The target is an HTH domain protein.

Target sequence: MVNERFTPTENQERVLDVFKKGREIPDEPWGYANPLRIRAETGMKKQRVNDALGSLVDAGWIEQHHVDDEPVRGLYRFVDDPREE

Starting binder sequence: SLLERKLLPILEPAAAPMVAVMRQAGASRDEIEEFRRRATDPDTPLANVGVVAMWRKRLAAKYPGYREGFKKVLSDFMDSVNRLDEESAAAADQ

In silico complex, binder last:
Amino acid sequence: MVNERFTPTENQERVLDVFKKGREIPDEPWGYANPLRIRAETGMKKQRVNDALGSLVDAGWIEQHHVDDEPVRGLYRFVDDPREE
Amino acid sequence: SLLERKLLPILEPAAAPMVAVMRQAGASRDEIEEFRRRATDPDTPLANVGVVAMWRKRLAAKYPGYREGFKKVLSDFMDSVNRLDEESAAAADQ
């Protein structure tokens, strides 16, 4: 369930922007990211990236990716940004 | 950047098992070439993980008999990415 009352911090917005890259490009894969890509694109240190991912997952805006109900470690996907509805 | 240069050498070896699964699932030559080009693009190495995950999702929907093979390939690829992340983060913190 997506928490519509969640307000991202600046760092959490930077992480969200990585997931949204490519969304407006037709037929472009988008919505998946991992901590390595997030660190490299944002310049944030690993601890800050992991903290931001944890908060975004707790809010339901991002989720860990699953295949056949098993998590893929280190791979996350965008679920929703309820501010855009 | 240094992270981008470290990621480039693992892209082609990580993509090759996916290509093998695609062939076994009956994917066309054009589908395989498109995937390989996108997954190993040296200009977007940080985004290429998303390409692998999306293509796995597309192919599992189209060729459901090979879903388990696609799962293992994605997991193995992510193990390599996660190891690079841990090693590079530890080096940066020192």

Every structure and binding outcome here is computed, and none has been measured.

## Mutant 1: R38K+N82D+S88R

In the starting binder, R38 forms a salt bridge with target E28, N82 hydrogen-bonds to the backbone of target R73, and S88 to target R39. The R38K+N82D+S88R variant's predicted binding falls far short of the starting design's. No reliable complex emerges. An arginine beside target R39 may be repelled, but the three effects cannot be separated.

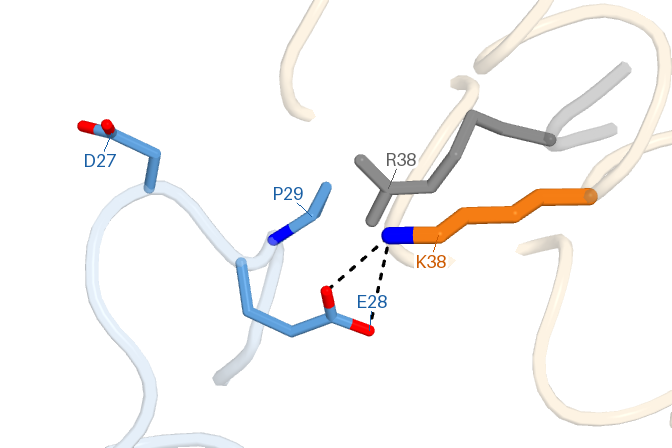
R38K near target E28 and P29, with the old side chain gray, the new one orange and target residues blue. Dashes in these pictures mark polar contacts in a single prediction; the discussion ignores those that don't recur across predictions.

## Mutant 2: M78W

Binder M78, on helix 4, rests against target loop residues V72, G74 and L75. Modeling suggests that M78W greatly loosens binding versus the running best. The binder's placement becomes uncertain, perhaps because a rigid indole cannot fit where flexible methionine does.

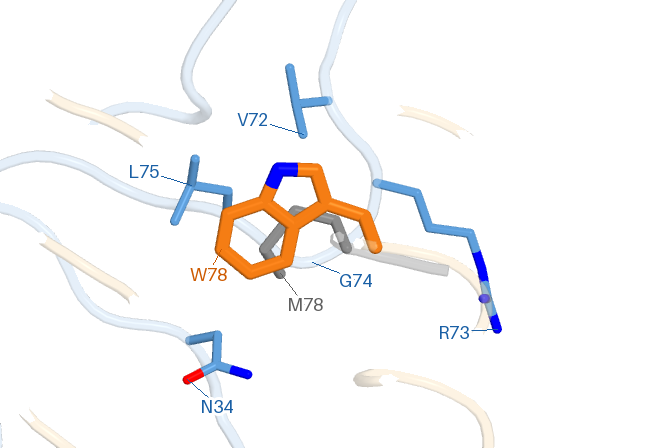
M78W beside target V72, G74 and L75.

## Mutant 3: L3P

Binder L3, on helix 1, contacts target A40. L3P is a predicted loss for binding. Proline only grazes target L36, and binder L46 also leaves target A40, although binder L7 and V49 pick up contacts. Poorer coverage of A40 may be the cost.

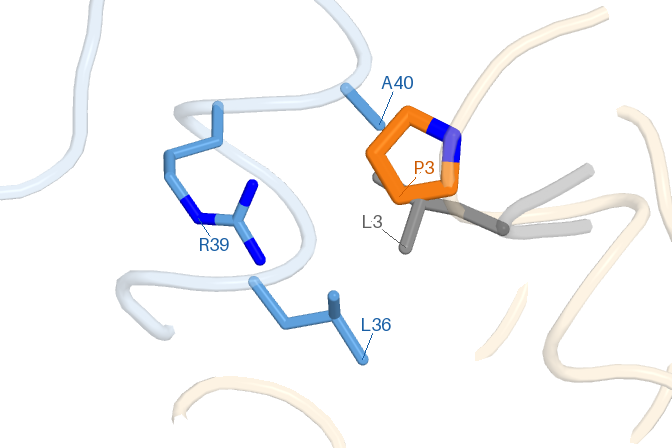
L3P near target L36, R39 and A40.

## Mutant 4: N82Q+D85Q+E86W

Binder N82 and E86 hold target R73 by a hydrogen bond and a salt bridge, while binder D85 pairs with target R39 and K46. The N82Q+D85Q+E86W variant is predicted to underperform the running best by a wide margin. No dependable pose results. Removing two acids from a basic surface may contribute, though no substitution is isolated.

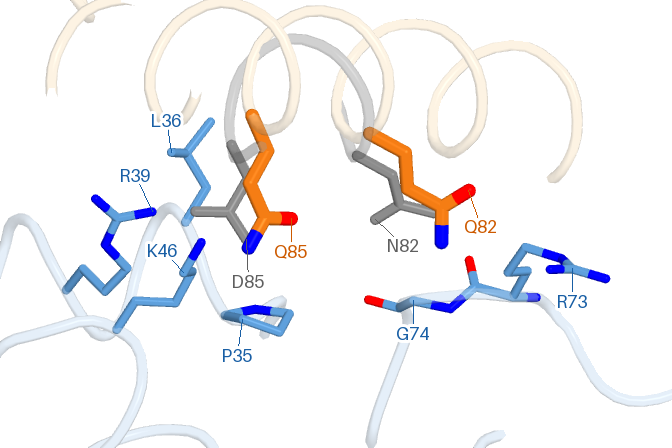
D85Q and N82Q with target R39, K46 and R73.

## Mutant 5: K71I

Binder K71, on helix 4, lies against target V67 and forms a salt bridge with target E70. The model suggests that K71I sharply weakens binding versus the running best. The pose is unresolved. Isoleucine plausibly lacks the charge and reach this acidic loop favors.

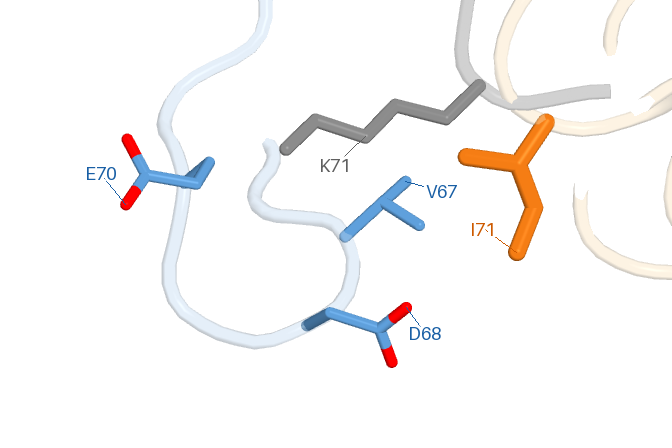
K71I near target V67, D68 and E70.

## Mutant 6: V49S+N82T+A89W

Binder V49 brushes target N34 and L75, N82 bonds to the backbone of target R73, and A89 sits against target R39 and K46. V49S+N82T+A89W is a large predicted loss for binding. With no trustworthy pose, crowding by tryptophan and a broken backbone hydrogen bond are only candidate explanations.

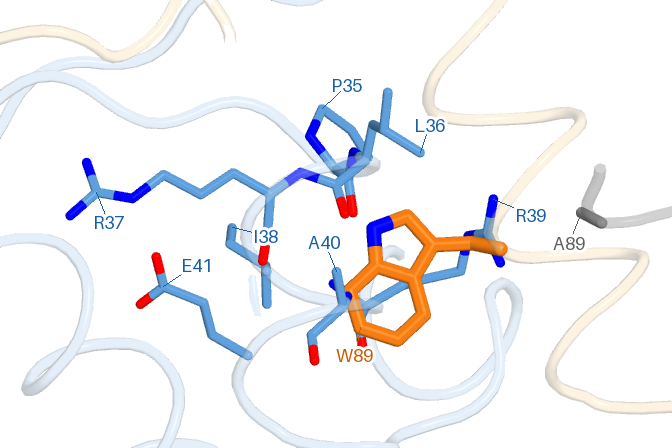
A89W, laid onto the earlier design's pose, with target residues P35 through E41.

## Mutant 7: N82R

Binder N82, on helix 4, touches target R73 and hydrogen-bonds to its backbone. The N82R variant's predicted binding underperforms the running best. Arginine still touches target R73, but the hydrogen bond disappears and two positive charges sit together. The small neutral amide probably suits this loop better.

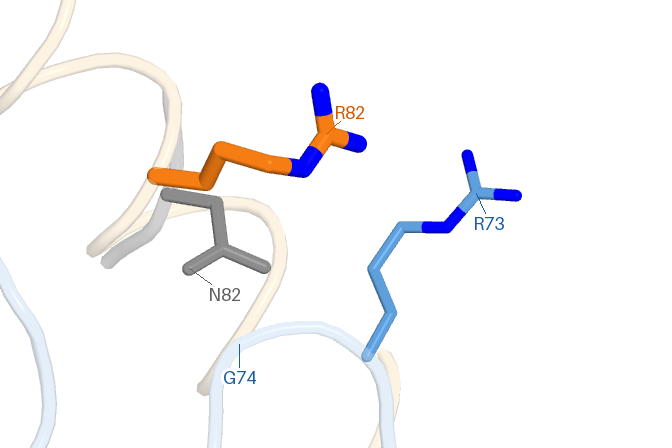
N82R beside target R73 and G74.

## Mutant 8: A53F

Binder A53, on helix 3, contacts target Y32. The modeled complex suggests that A53F leaves binding about level with the running best. The ring additionally reaches target H65 and L75, but binder L46 loses target R37 and A40, and binder R56 loses target V67. These shifts may cancel, and alanine stays.

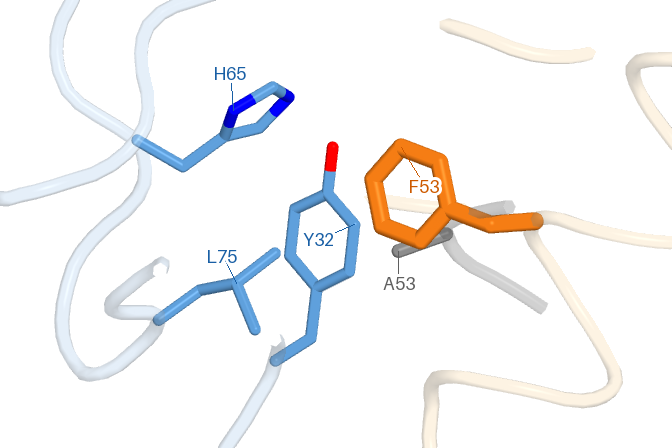
A53F among target Y32, H65 and L75.

## Mutant 9: K71L

Binder K71 combines nonpolar contact with target V67 and an ion pair with target E70. K71L is a large predicted loss for binding. Leucine keeps the V67 contact but no longer engages E70. Together with K71I, this suggests that a hydrocarbon side chain cannot replace lysine's charged tip.

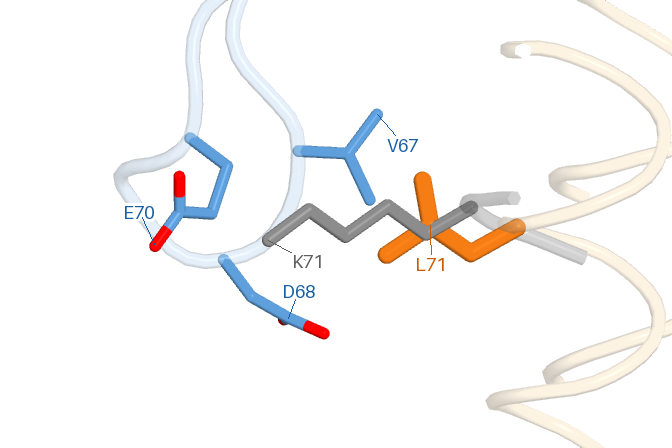
K71L near target V67, D68 and E70.

## Mutant 10: R38D+L46V+L84M

Binder R38 pairs with target E28, L46 covers target R37 and A40, and L84 meets target L36. The R38D+L46V+L84M variant's predicted binding trails the running best by far. No convincing complex forms. An acid facing target E28 could be repelled and valine may be too short, but neither is tested alone.

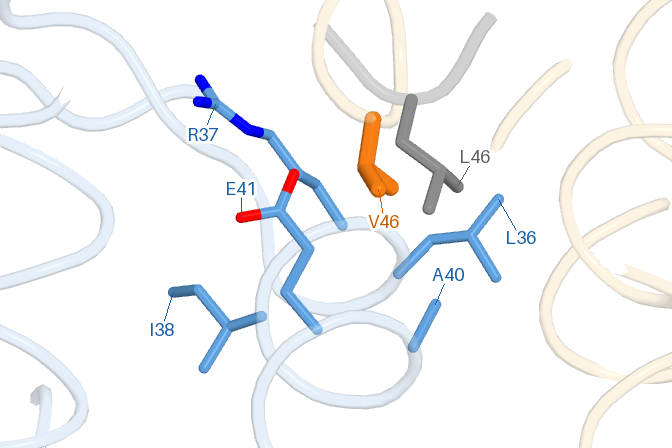
L46V, laid onto the earlier design's pose, near target R37 and A40.

## Mutant 11: R23M+P45L+A89D

Binder R23 and P45 make no lasting target contact, while A89 touches target R39 and K46. The modeled complex suggests that R23M+P45L+A89D loosens binding versus the running best. Aspartate keeps only the K46 contact and forms no salt bridge. The other two positions remain off the interface, though they could affect the fold.

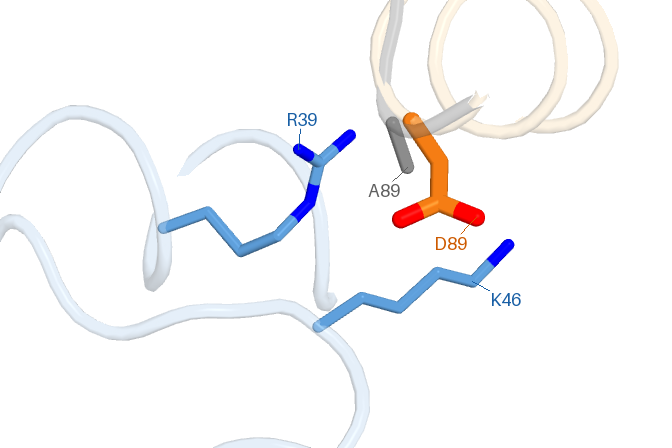
A89D beside target R39 and K46.

## Mutant 12: K57E

Binder K57, on helix 3, only skims target Y32. K57E is a large predicted gain for binding and becomes the running best. Glutamate lies against target H65 and hydrogen-bonds to it, while binder L46 gains contact with target E41. A carboxylate is a good acceptor for histidine, which probably outweighs small packing losses at target E70 and G74.

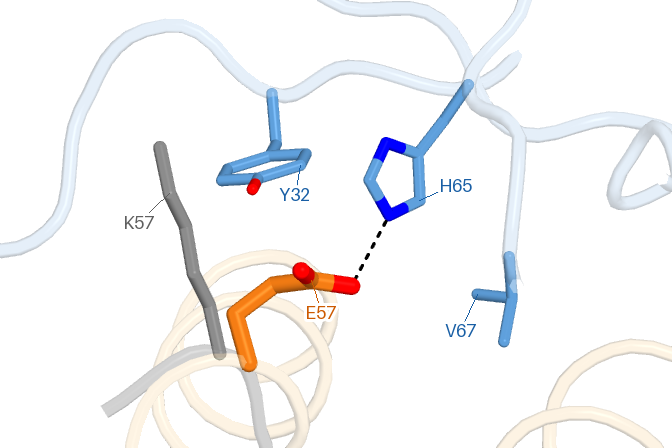
K57E with target Y32, H65 and V67.

## Mutant 13: L3F+A47D+R56S

In the running best, binder L3 contacts target L36 and A40, A47 grazes target R37, and R56 rests on target V67. The L3F+A47D+R56S variant's predicted binding underperforms the running best. Aspartate pairs with target R37 but approaches acidic target E28. Phenylalanine loses L36, serine loses V67, and binder E57 stops packing against target H65. The combined losses may outweigh the new salt bridge.

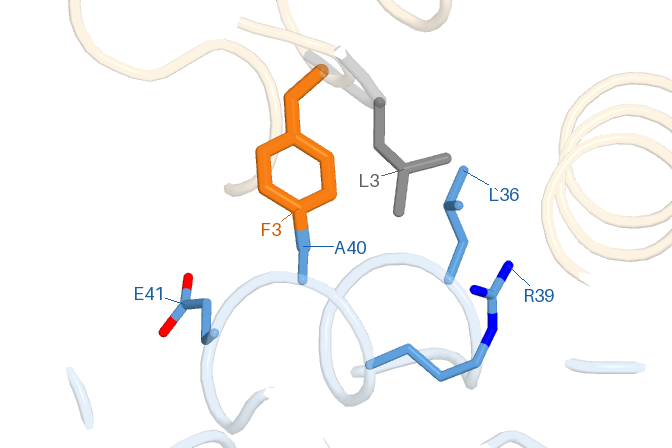
L3F near target L36, R39, A40 and E41.

## Mutant 14: S75F+V81I+D85H

On binder helix 4, S75 has no stable target contact, V81 meets target L36, and D85 forms salt bridges with target R39 and K46. The modeled complex suggests that S75F+V81I+D85H tightens binding versus the running best, so all three carry forward.

Phenylalanine settles against target V67, E70, P71 and V72, and isoleucine keeps L36. Histidine gives up the salt bridges but hydrogen-bonds to target R39, while binder E86 pairs with target K46. Burial of the phenyl ring is a plausible source of the gain, though it is not isolated.

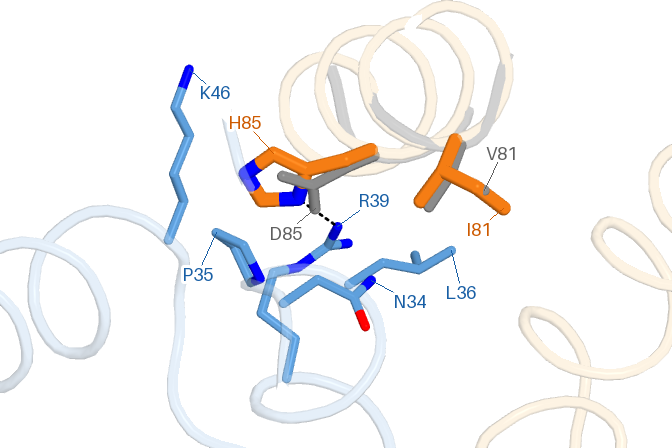
D85H and V81I with target P35, L36, R39 and K46.

## Mutant 15: P17A+A47E+I81V

Binder P17, on helix 1, is off the interface, A47 lightly touches target R37, and I81 contacts target L36. P17A+A47E+I81V is a predicted gain for binding and becomes the running best.

Glutamate reaches target K21 for a salt bridge, despite lying near acidic target E28 and E41. The restored valine only brushes target N34 and L36, while binder V51, A53 and M54 gain contacts with target P29, L75 and Y32, respectively. The ion pair may help, as may removing a proline from a helix, but credit cannot be divided.

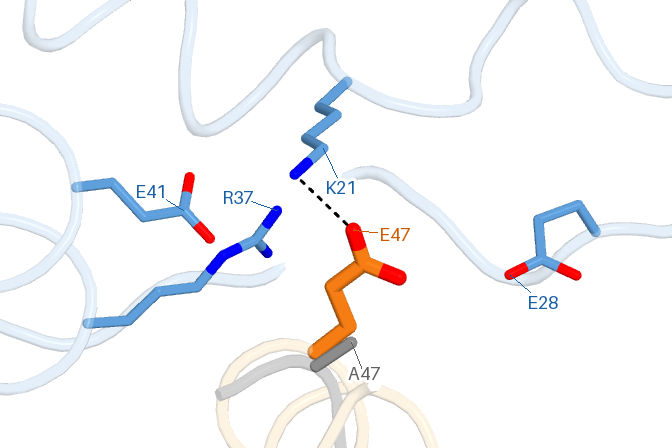
A47E among target K21, E28, R37 and E41.

## Mutant 16: L84F

Binder L84, on helix 4, rests against target L36. The L84F variant's predicted binding falls well below the running best. Phenylalanine keeps that contact, but binder H85 loses its backbone hydrogen bond with target R39, and binder S88 loses its bond to the same arginine. The larger ring may nudge this end of the helix out of position.

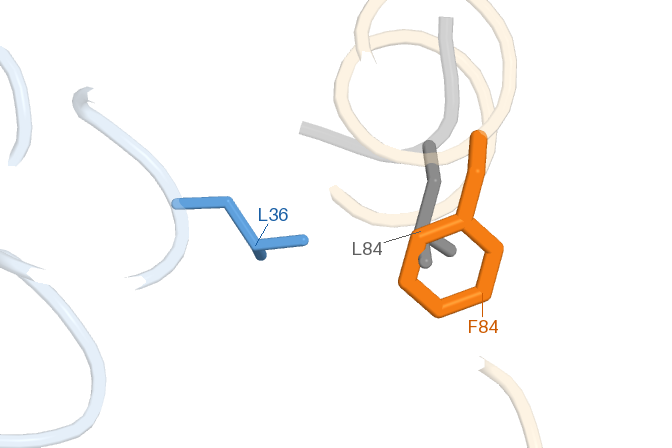
L84F beside target L36.

## What the target favors

Mutant 15 is the overall best, with a confidently modeled interface and predicted binding far better than the start. It carries P17A+A47E+K57E+S75F+D85H.

Final binder sequence: SLLERKLLPILEPAAAAMVAVMRQAGASRDEIEEFRRRATDPDTPLENVGVVAMWRERLAAKYPGYREGFKKVLFDFMDSVNRLHEESAAAADQ

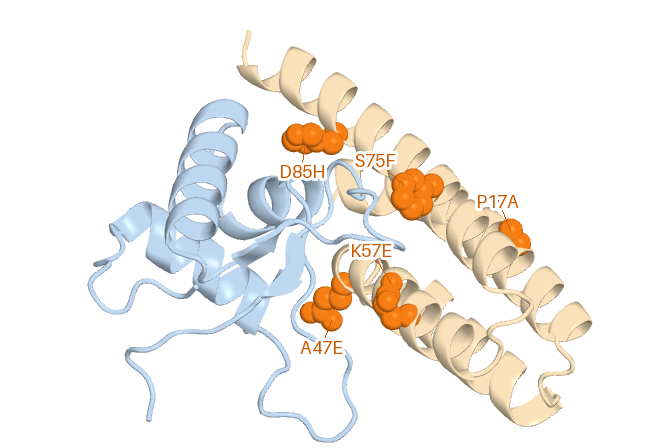
The final complex, with the target pale blue, the binder pale orange and side chains that differ from the start as orange spheres.

Binder helices 3 and 4 carry most of the interface. The predictions favor glutamate at binder 57 to hydrogen-bond with target H65, the clearest single improvement. They also favor a positive side chain at binder 71 for target E70, and asparagine at 82 for the backbone of target R73. Flexible methionine at binder 78 suits target V72 and L75, and leucine at 84 suits target L36.

Supported only in combination are binder F75 against the target loop from V67 to V72, H85 at target R39, and E47 opposite target K21. The best design also retains binder R38 for target E28, L46 for target R37 and A40, and small S88 and A89 beside target R39.

The predictions argue against tryptophan at binder 78, phenylalanine at 84, leucine or isoleucine at 71, arginine at 82 and proline at 3. Aromatic bulk appears welcome where it fills unused space, as at binder 75, and costly where it may disturb an existing fit.